Biochemist: What are the two sequences?

Structural biologist: The target, an Acinetobacter CinA family protein or possibly one domain of it, is: MFNKCCELLAKEKIKIAFFESASAGYLAYRFSLSPYSGDILIGSLVSYDLRVKENTLHISEELIEKYTAESMQVTVEMINKGKELLHADGFVAPVSYTHLRAHETD

The starting binder, a nanobody numbered sequentially, is: EVQLVESGGGTVQPGGSLRLSCEVSGTGFRILSMGWDRQAPGKQRELVATIYRGGGIKYADSVKGRFAISRDKDKNTVYLEMNNLKPEDTAVYYCDVVVDRDKEKTIFNSWGQGTQVTVSS

Structure prediction before any mutation:
Amino acid sequence: MFNKCCELLAKEKIKIAFFESASAGYLAYRFSLSPYSGDILIGSLVSYDLRVKENTLHISEELIEKYTAESMQVTVEMINKGKELLHADGFVAPVSYTHLRAHETD
Amino acid sequence: EVQLVESGGGTVQPGGSLRLSCEVSGTGFRILSMGWDRQAPGKQRELVATIYRGGGIKYADSVKGRFAISRDKDKNTVYLEMNNLKPEDTAVYYCDVVVDRDKEKTIFNSWGQGTQVTVSS
Repeated sequence: MFNKCCELLAKEKIKIAFFESASAGYLAYRFSLSPYSGDILIGSLVSYDLRVKENTLHISEELIEKYTAESMQVTVEMINKGKELLHADGFVAPVSYTHLRAHETD
Repeated sequence: EVQLVESGGGTVQPGGSLRLSCEVSGTGFRILSMGWDRQAPGKQRELVATIYRGGGIKYADSVKGRFAISRDKDKNTVYLEMNNLKPEDTAVYYCDVVVDRDKEKTIFNSWGQGTQVTVSS
């Protein structure tokens, strides 16, 4: 699956970056193992500690307090704020599976 | 696959108005935010406005008070009403959506191909 995805991205000349939190760089690592990684992987930001989210990504403290650091709402904001830090054709963030369906009603 | 179609760009005089629209189509995803970025010649792409699934709205300081973002949830369409346009607003405007794709357990953004806005005296 990852190799097939990486091959397609390379064929389409799409370069991607990752924004991760608790996954601690796992997605970027997995993609780096592909023979296509040099063609597609721009980089990654791991905002593991809250201070990275607040001070580097400029995600508001109020949002994090309201929804928590690993919430869908904060994860979407990581992409929207982070795309100004890294220049790529697309940005990807992992999603917490435990609470995915709960955020659909918000 | 997420497909984005921007429209509404064009050339206007300073002080003029334009309304951009972006229709999002495709299957297998949920829209978490919709918005607009812009890129002027020789500059980096910058965030202009975002509307979130929950209704929250954010603007870049440079457009606050002049631009208004809205959406039509029935049509998966986001709009940008641009008023009191200035020469510095000249750029290619890109529709940007952040989506959740259940089968991939990831969220990602997708940009359209862009629509040109030119403000010239």

Every structure and binding change here comes from a prediction model, not a measurement.

Biochemist: Where does the binder sit?

Structural biologist: Its CDR3 pairs with the target strand around Phe91 and Ala93, while CDR1 and CDR2 meet the helix bearing Val76 and Asn80. Binder Asp37 and Asp96 form salt bridges to target Lys83.

Biochemist: The first trial edits binder CDR1: Arg30 to His and Leu32 to Ile. Arg30 pairs with target Glu104, and Leu32 touches target Met72 and Val76. Is binding more or less avid?

Structural biologist: Less avid, the model suggests. No reliable pose emerges. Histidine probably weakens the charge pairing, but either edit could be responsible.

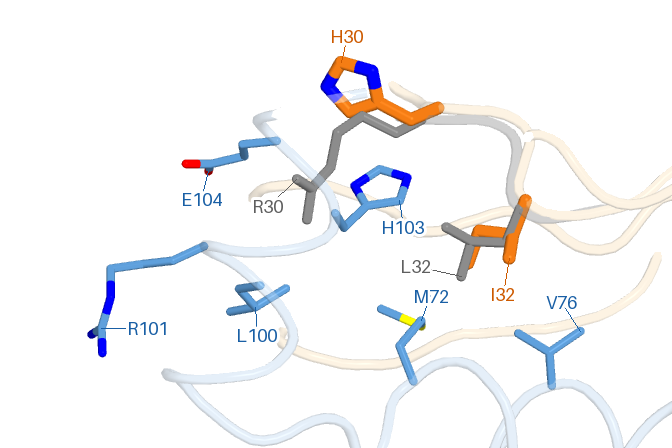
Arg30 to His and Leu32 to Ile near target Met72, Val76 and Glu104, with old side chains gray, new ones orange and target residues blue. Dashes in these pictures mark polar contacts in a single prediction; the description keeps to bonds found in a majority of the models.

Biochemist: Back on the starting binder, CDR3 takes Thr106 to Trp and Asn109 to Trp. Thr106 touches target Val92, and Asn109 hydrogen-bonds to target Phe91's backbone. Stronger or weaker?

Structural biologist: Much weaker, by prediction, with no dependable pose. Two bulky rings may crowd the paired strands.

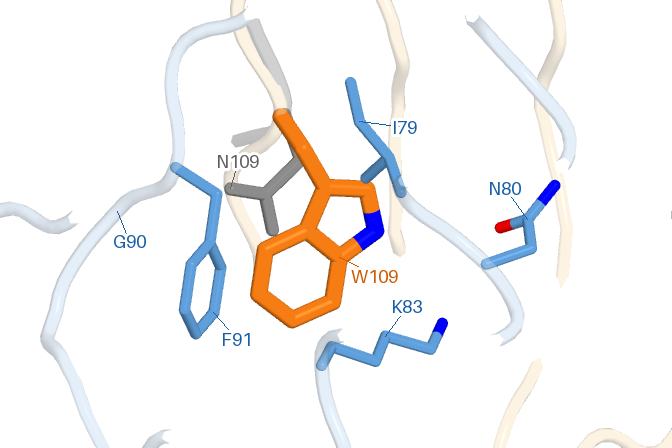
Asn109 to Trp near target Ile79, Lys83 and Phe91.

Biochemist: Next, CDR3 takes Asp96 to Thr and Phe108 to Ile, where the old residues meet target Lys83 and Val92 respectively. How does binding compare with the running best?

Structural biologist: It is predicted to be far weaker, and the placement is uncertain. Losing the acid is a plausible cause, though the edits aren't separated.

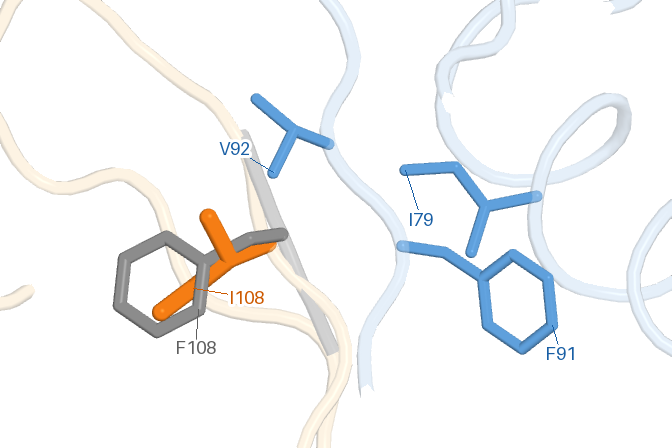
Phe108 to Ile near target Phe91 and Val92.

Biochemist: Binder Thr106 and Phe108 both rest against target Val92. Do Thr106 to Val and Phe108 to Gln make a better binder?

Structural biologist: Yes, in the model, and this becomes the running best. Both still touch Val92, so contacts don't explain the gain. Valine favors strands and glutamine tolerates solvent, but neither earns separate credit.

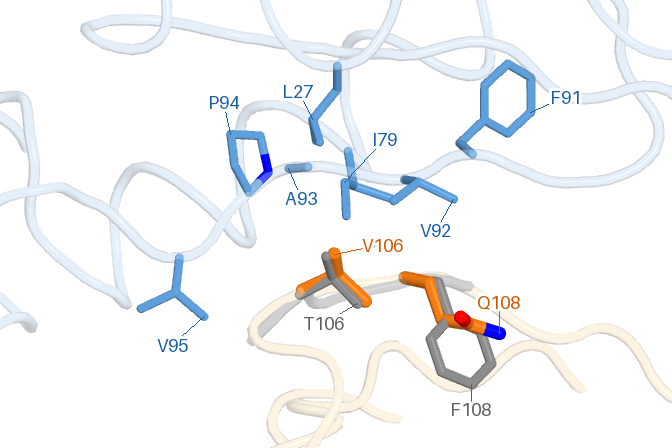
Thr106 to Val and Phe108 to Gln near target Val92.

Biochemist: Binder Tyr52, in CDR2, leans on target Val76 and hydrogen-bonds to target Glu77, while binder Asp96 pairs with target Lys83. After Tyr52 to Val and Asp96 to Asn, is binding more or less avid?

Structural biologist: Less avid, computationally. Val52 makes no lasting contact, and Asn96 keeps only a hydrogen bond to Lys83. Lost reach and lost charge may both matter.

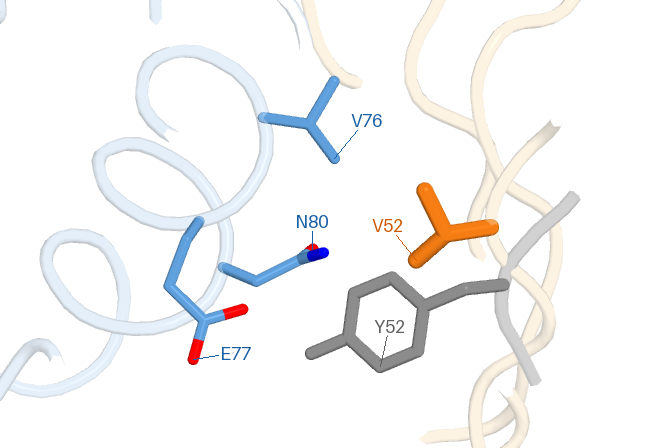
Tyr52 to Val near target Val76, Glu77 and Asn80.

Biochemist: Now Ser33 to Tyr in CDR1 and Lys105 to Tyr in CDR3. Ser33 hydrogen-bonds to target Asn80, and Lys105 pairs backbones with target Val95. Stronger or weaker?

Structural biologist: Much weaker is the prediction, with no convincing pose. Tyrosine may overfill serine's space, though either edit could be to blame.

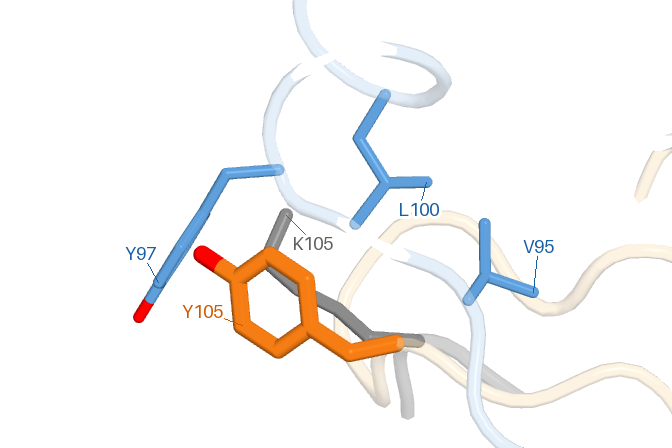
Lys105 to Tyr near target Val95, Tyr97 and Leu100.

Biochemist: Binder Asn109 holds target Phe91's backbone through both its own backbone and its side chain. How does Asn109 to Phe alone compare with the running best?

Structural biologist: It is expected to bind far more weakly, and no pose is trustworthy. Phenylalanine cannot supply the amide's hydrogen bond, which probably helps secure the strand pairing.

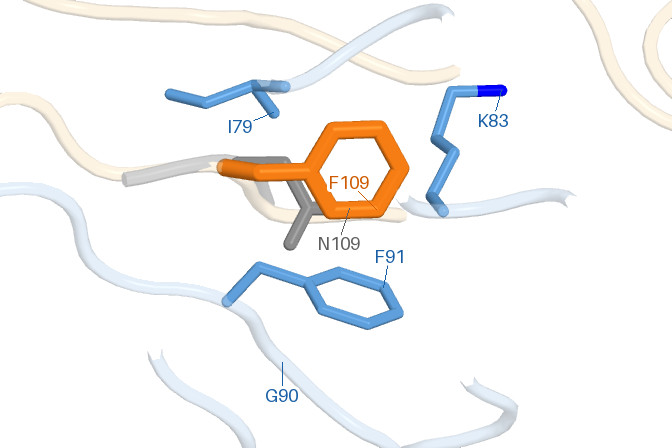
Asn109 to Phe near target Ile79, Lys83 and Phe91.

Biochemist: Binder Ile107, in CDR3, nestles against target Met72, Thr75 and Ile79 and pairs backbones with target Ala93. Does Ile107 to Lys make a better binder?

Structural biologist: No, a much worse one by prediction, without a reliable pose. Burying a charge in that largely nonpolar patch is probably costly.

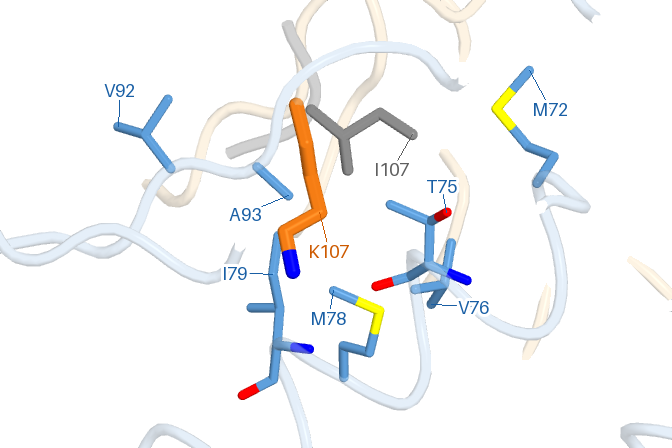
Ile107 to Lys, laid onto the earlier design's pose, near target Met72, Thr75 and Ile79.

Biochemist: Then Ile107 to Val at that same patch, with Ser33 to Gly where the binder hydrogen-bonds to target Asn80. More or less avid?

Structural biologist: Apparently neither; predicted binding is about unchanged, and the running best stays. Gly33 loses its contact, while Val107 touches target Thr75 and Tyr97 and keeps the backbone bond. A smaller nonpolar residue seems tolerable there.

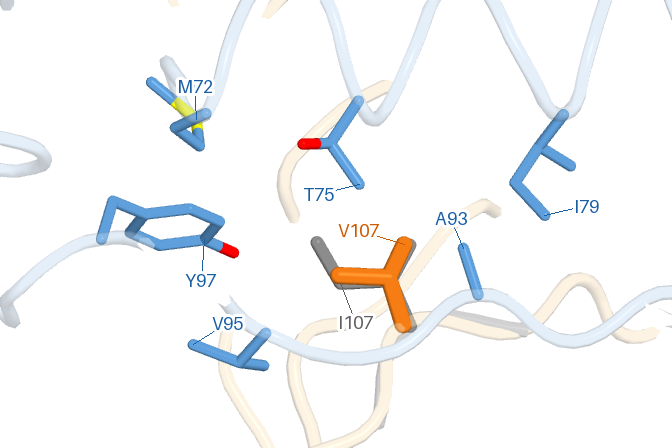
Ile107 to Val near target Thr75, Ala93 and Tyr97.

Biochemist: Binder Gln108 touches target Val92, and Asn109 bonds to target Phe91. With Gln108 to Leu and Asn109 to Thr, stronger or weaker?

Structural biologist: Far weaker in the model, which cannot settle on a pose. Threonine may be too short to replace asparagine's hydrogen bond, though leucine could contribute.

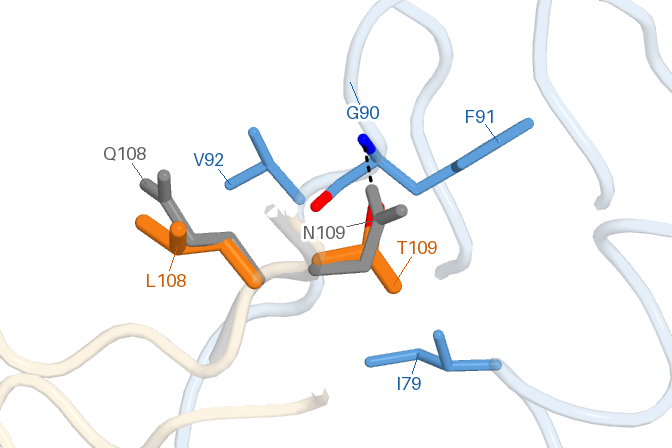
Gln108 to Leu and Asn109 to Thr near target Phe91 and Val92.

Biochemist: Binder Gly54, in CDR2, has no consistent target contact. How does Gly54 to Trp compare with the running best?

Structural biologist: It is predicted to bind more tightly and becomes the running best. Trp54 lies against target Met72, Gln73 and Val76, so the gain probably comes from covering unused helix surface.

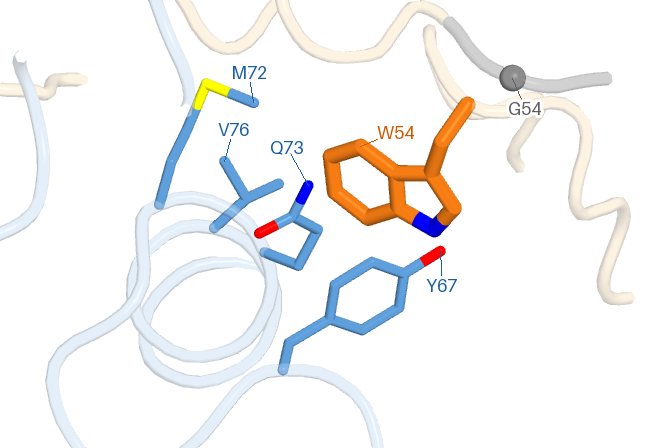
Gly54 to Trp near target Tyr67, Met72, Gln73 and Val76.

Biochemist: Binder Arg53, in CDR2, now forms a salt bridge with target Asp106, as binder Asp96 does with target Lys83. Do Arg53 to Pro and Asp96 to Thr make a better binder?

Structural biologist: No, a worse one, as modelled. Pro53 reaches target Met72 and Val76, but Thr96 only grazes Lys83. The new packing apparently doesn't repay the lost salt bridges.

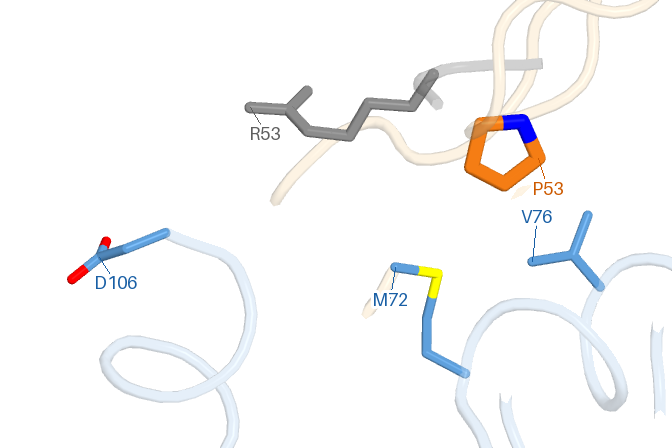
Arg53 to Pro near target Met72, Val76 and Asp106.

Biochemist: Binder Gln108 sits against target Val92. After Gln108 to Tyr, is binding more or less avid?

Structural biologist: Less avid, the prediction says. Tyr108 still touches Val92, so the contacts offer little explanation.

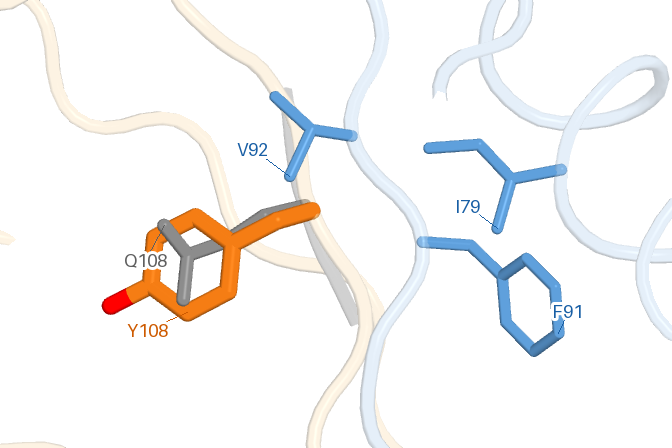
Gln108 to Tyr near target Phe91 and Val92.

Biochemist: Next come binder Val106 to Leu and Asn109 to Phe, at the contacts with target Val92 and Phe91. Stronger or weaker?

Structural biologist: Weaker, by prediction. Leu106 adds target Leu27, and Phe109 meets target Ile79, Lys83 and Phe91. But position 109's side-chain hydrogen bond goes, as do binder Ser33's hydrogen bond and binder Asp96's salt bridge. The ring may disturb these polar contacts.

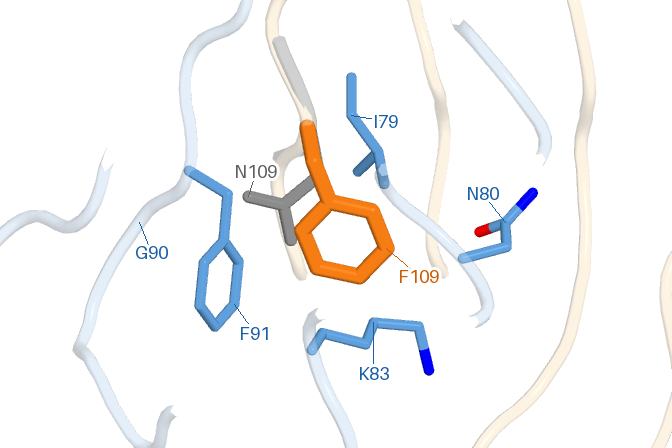
Asn109 to Phe near target Ile79, Asn80, Lys83 and Phe91.

Biochemist: Binder Trp54 covers target Met72, Gln73 and Val76, and binder Val106 touches target Val92. How do Trp54 to Gly and Val106 to Thr compare with the running best?

Structural biologist: The variant is expected to bind more weakly. Thr106 retains its contact while Gly54 leaves the helix uncovered, which fits the earlier gain from tryptophan alone.

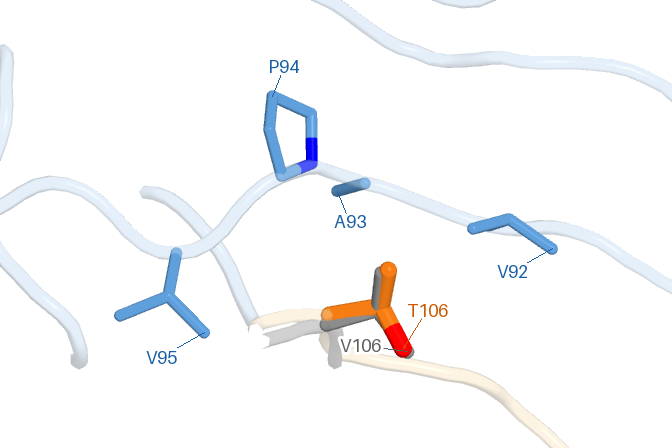
Val106 to Thr near target Val92, Ala93 and Pro94.

Biochemist: Binder Arg30 now touches target Asp106, and Asn109 still bonds to target Phe91. Do Arg30 to Val and Asn109 to Phe make a better binder?

Structural biologist: No, a worse one in the model. Val30 just brushes target His103. Phe109 packs as before, and binder Ser33 and Asp96 again lose their polar contacts, pointing to the ring as their shared problem.

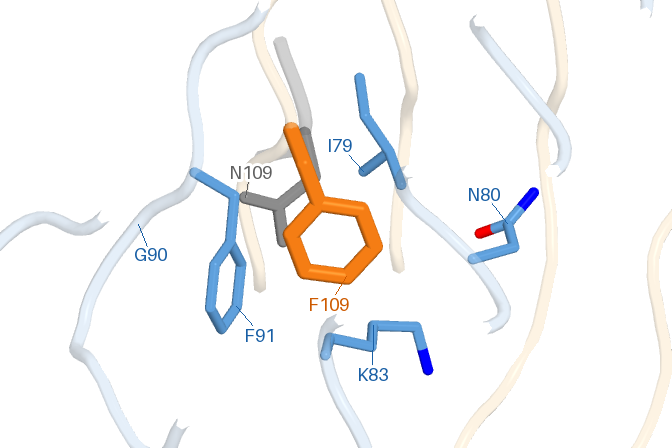
Asn109 to Phe near target Ile79, Asn80, Lys83 and Phe91.

Biochemist: Binder Leu32 touches target Met72 and Val76, and binder Arg53 pairs with target Asp106. After Leu32 to Thr and Arg53 to Ser, more or less avid?

Structural biologist: More avid, by prediction, giving a new running best. Thr32 keeps both contacts and Ser53 has no steady partner. Binder Tyr52 gains packing against target Glu77, and binder Ile107 against target Val76. Smaller side chains may let the loops settle, though neither edit is isolated.

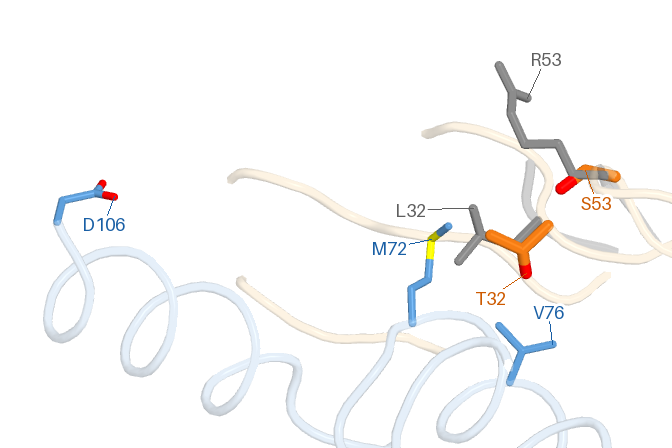
Leu32 to Thr and Arg53 to Ser near target Met72, Val76 and Asp106.

Biochemist: Which design is best overall?

Structural biologist: That one, carrying Thr32, Ser53, Trp54, Val106 and Gln108. It is predicted to bind far better than the start, with a confidently modelled interface. Its sequence is: EVQLVESGGGTVQPGGSLRLSCEVSGTGFRITSMGWDRQAPGKQRELVATIYSWGGIKYADSVKGRFAISRDKDKNTVYLEMNNLKPEDTAVYYCDVVVDRDKEKVIQNSWGQGTQVTVSS

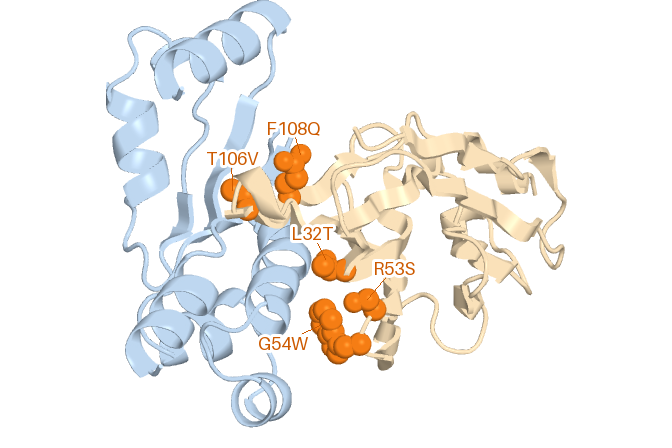
The final complex, with the target pale blue, the binder pale orange and side chains differing from the start as orange spheres.

Biochemist: What does this target want from a binder?

Structural biologist: The predictions favor a CDR3 strand paired with target Phe91, Ala93 and Val95. Along it, the binder does best with a branched nonpolar residue at 107 and asparagine at 109, with Val106 and Gln108 flanking target Val92.

On the target helix, they favor binder Trp54 over Gln73 and Val76, binder Tyr52 beside Glu77, and the smaller pair Thr32 and Ser53. Binder Asp37 and Asp96 complement target Lys83; every variant lacking Asp96 fares worse, though each carries a second edit.

They disfavor lysine at binder position 107, tyrosine in place of Gln108, and replacing Asn109, even when the substitute adds packing.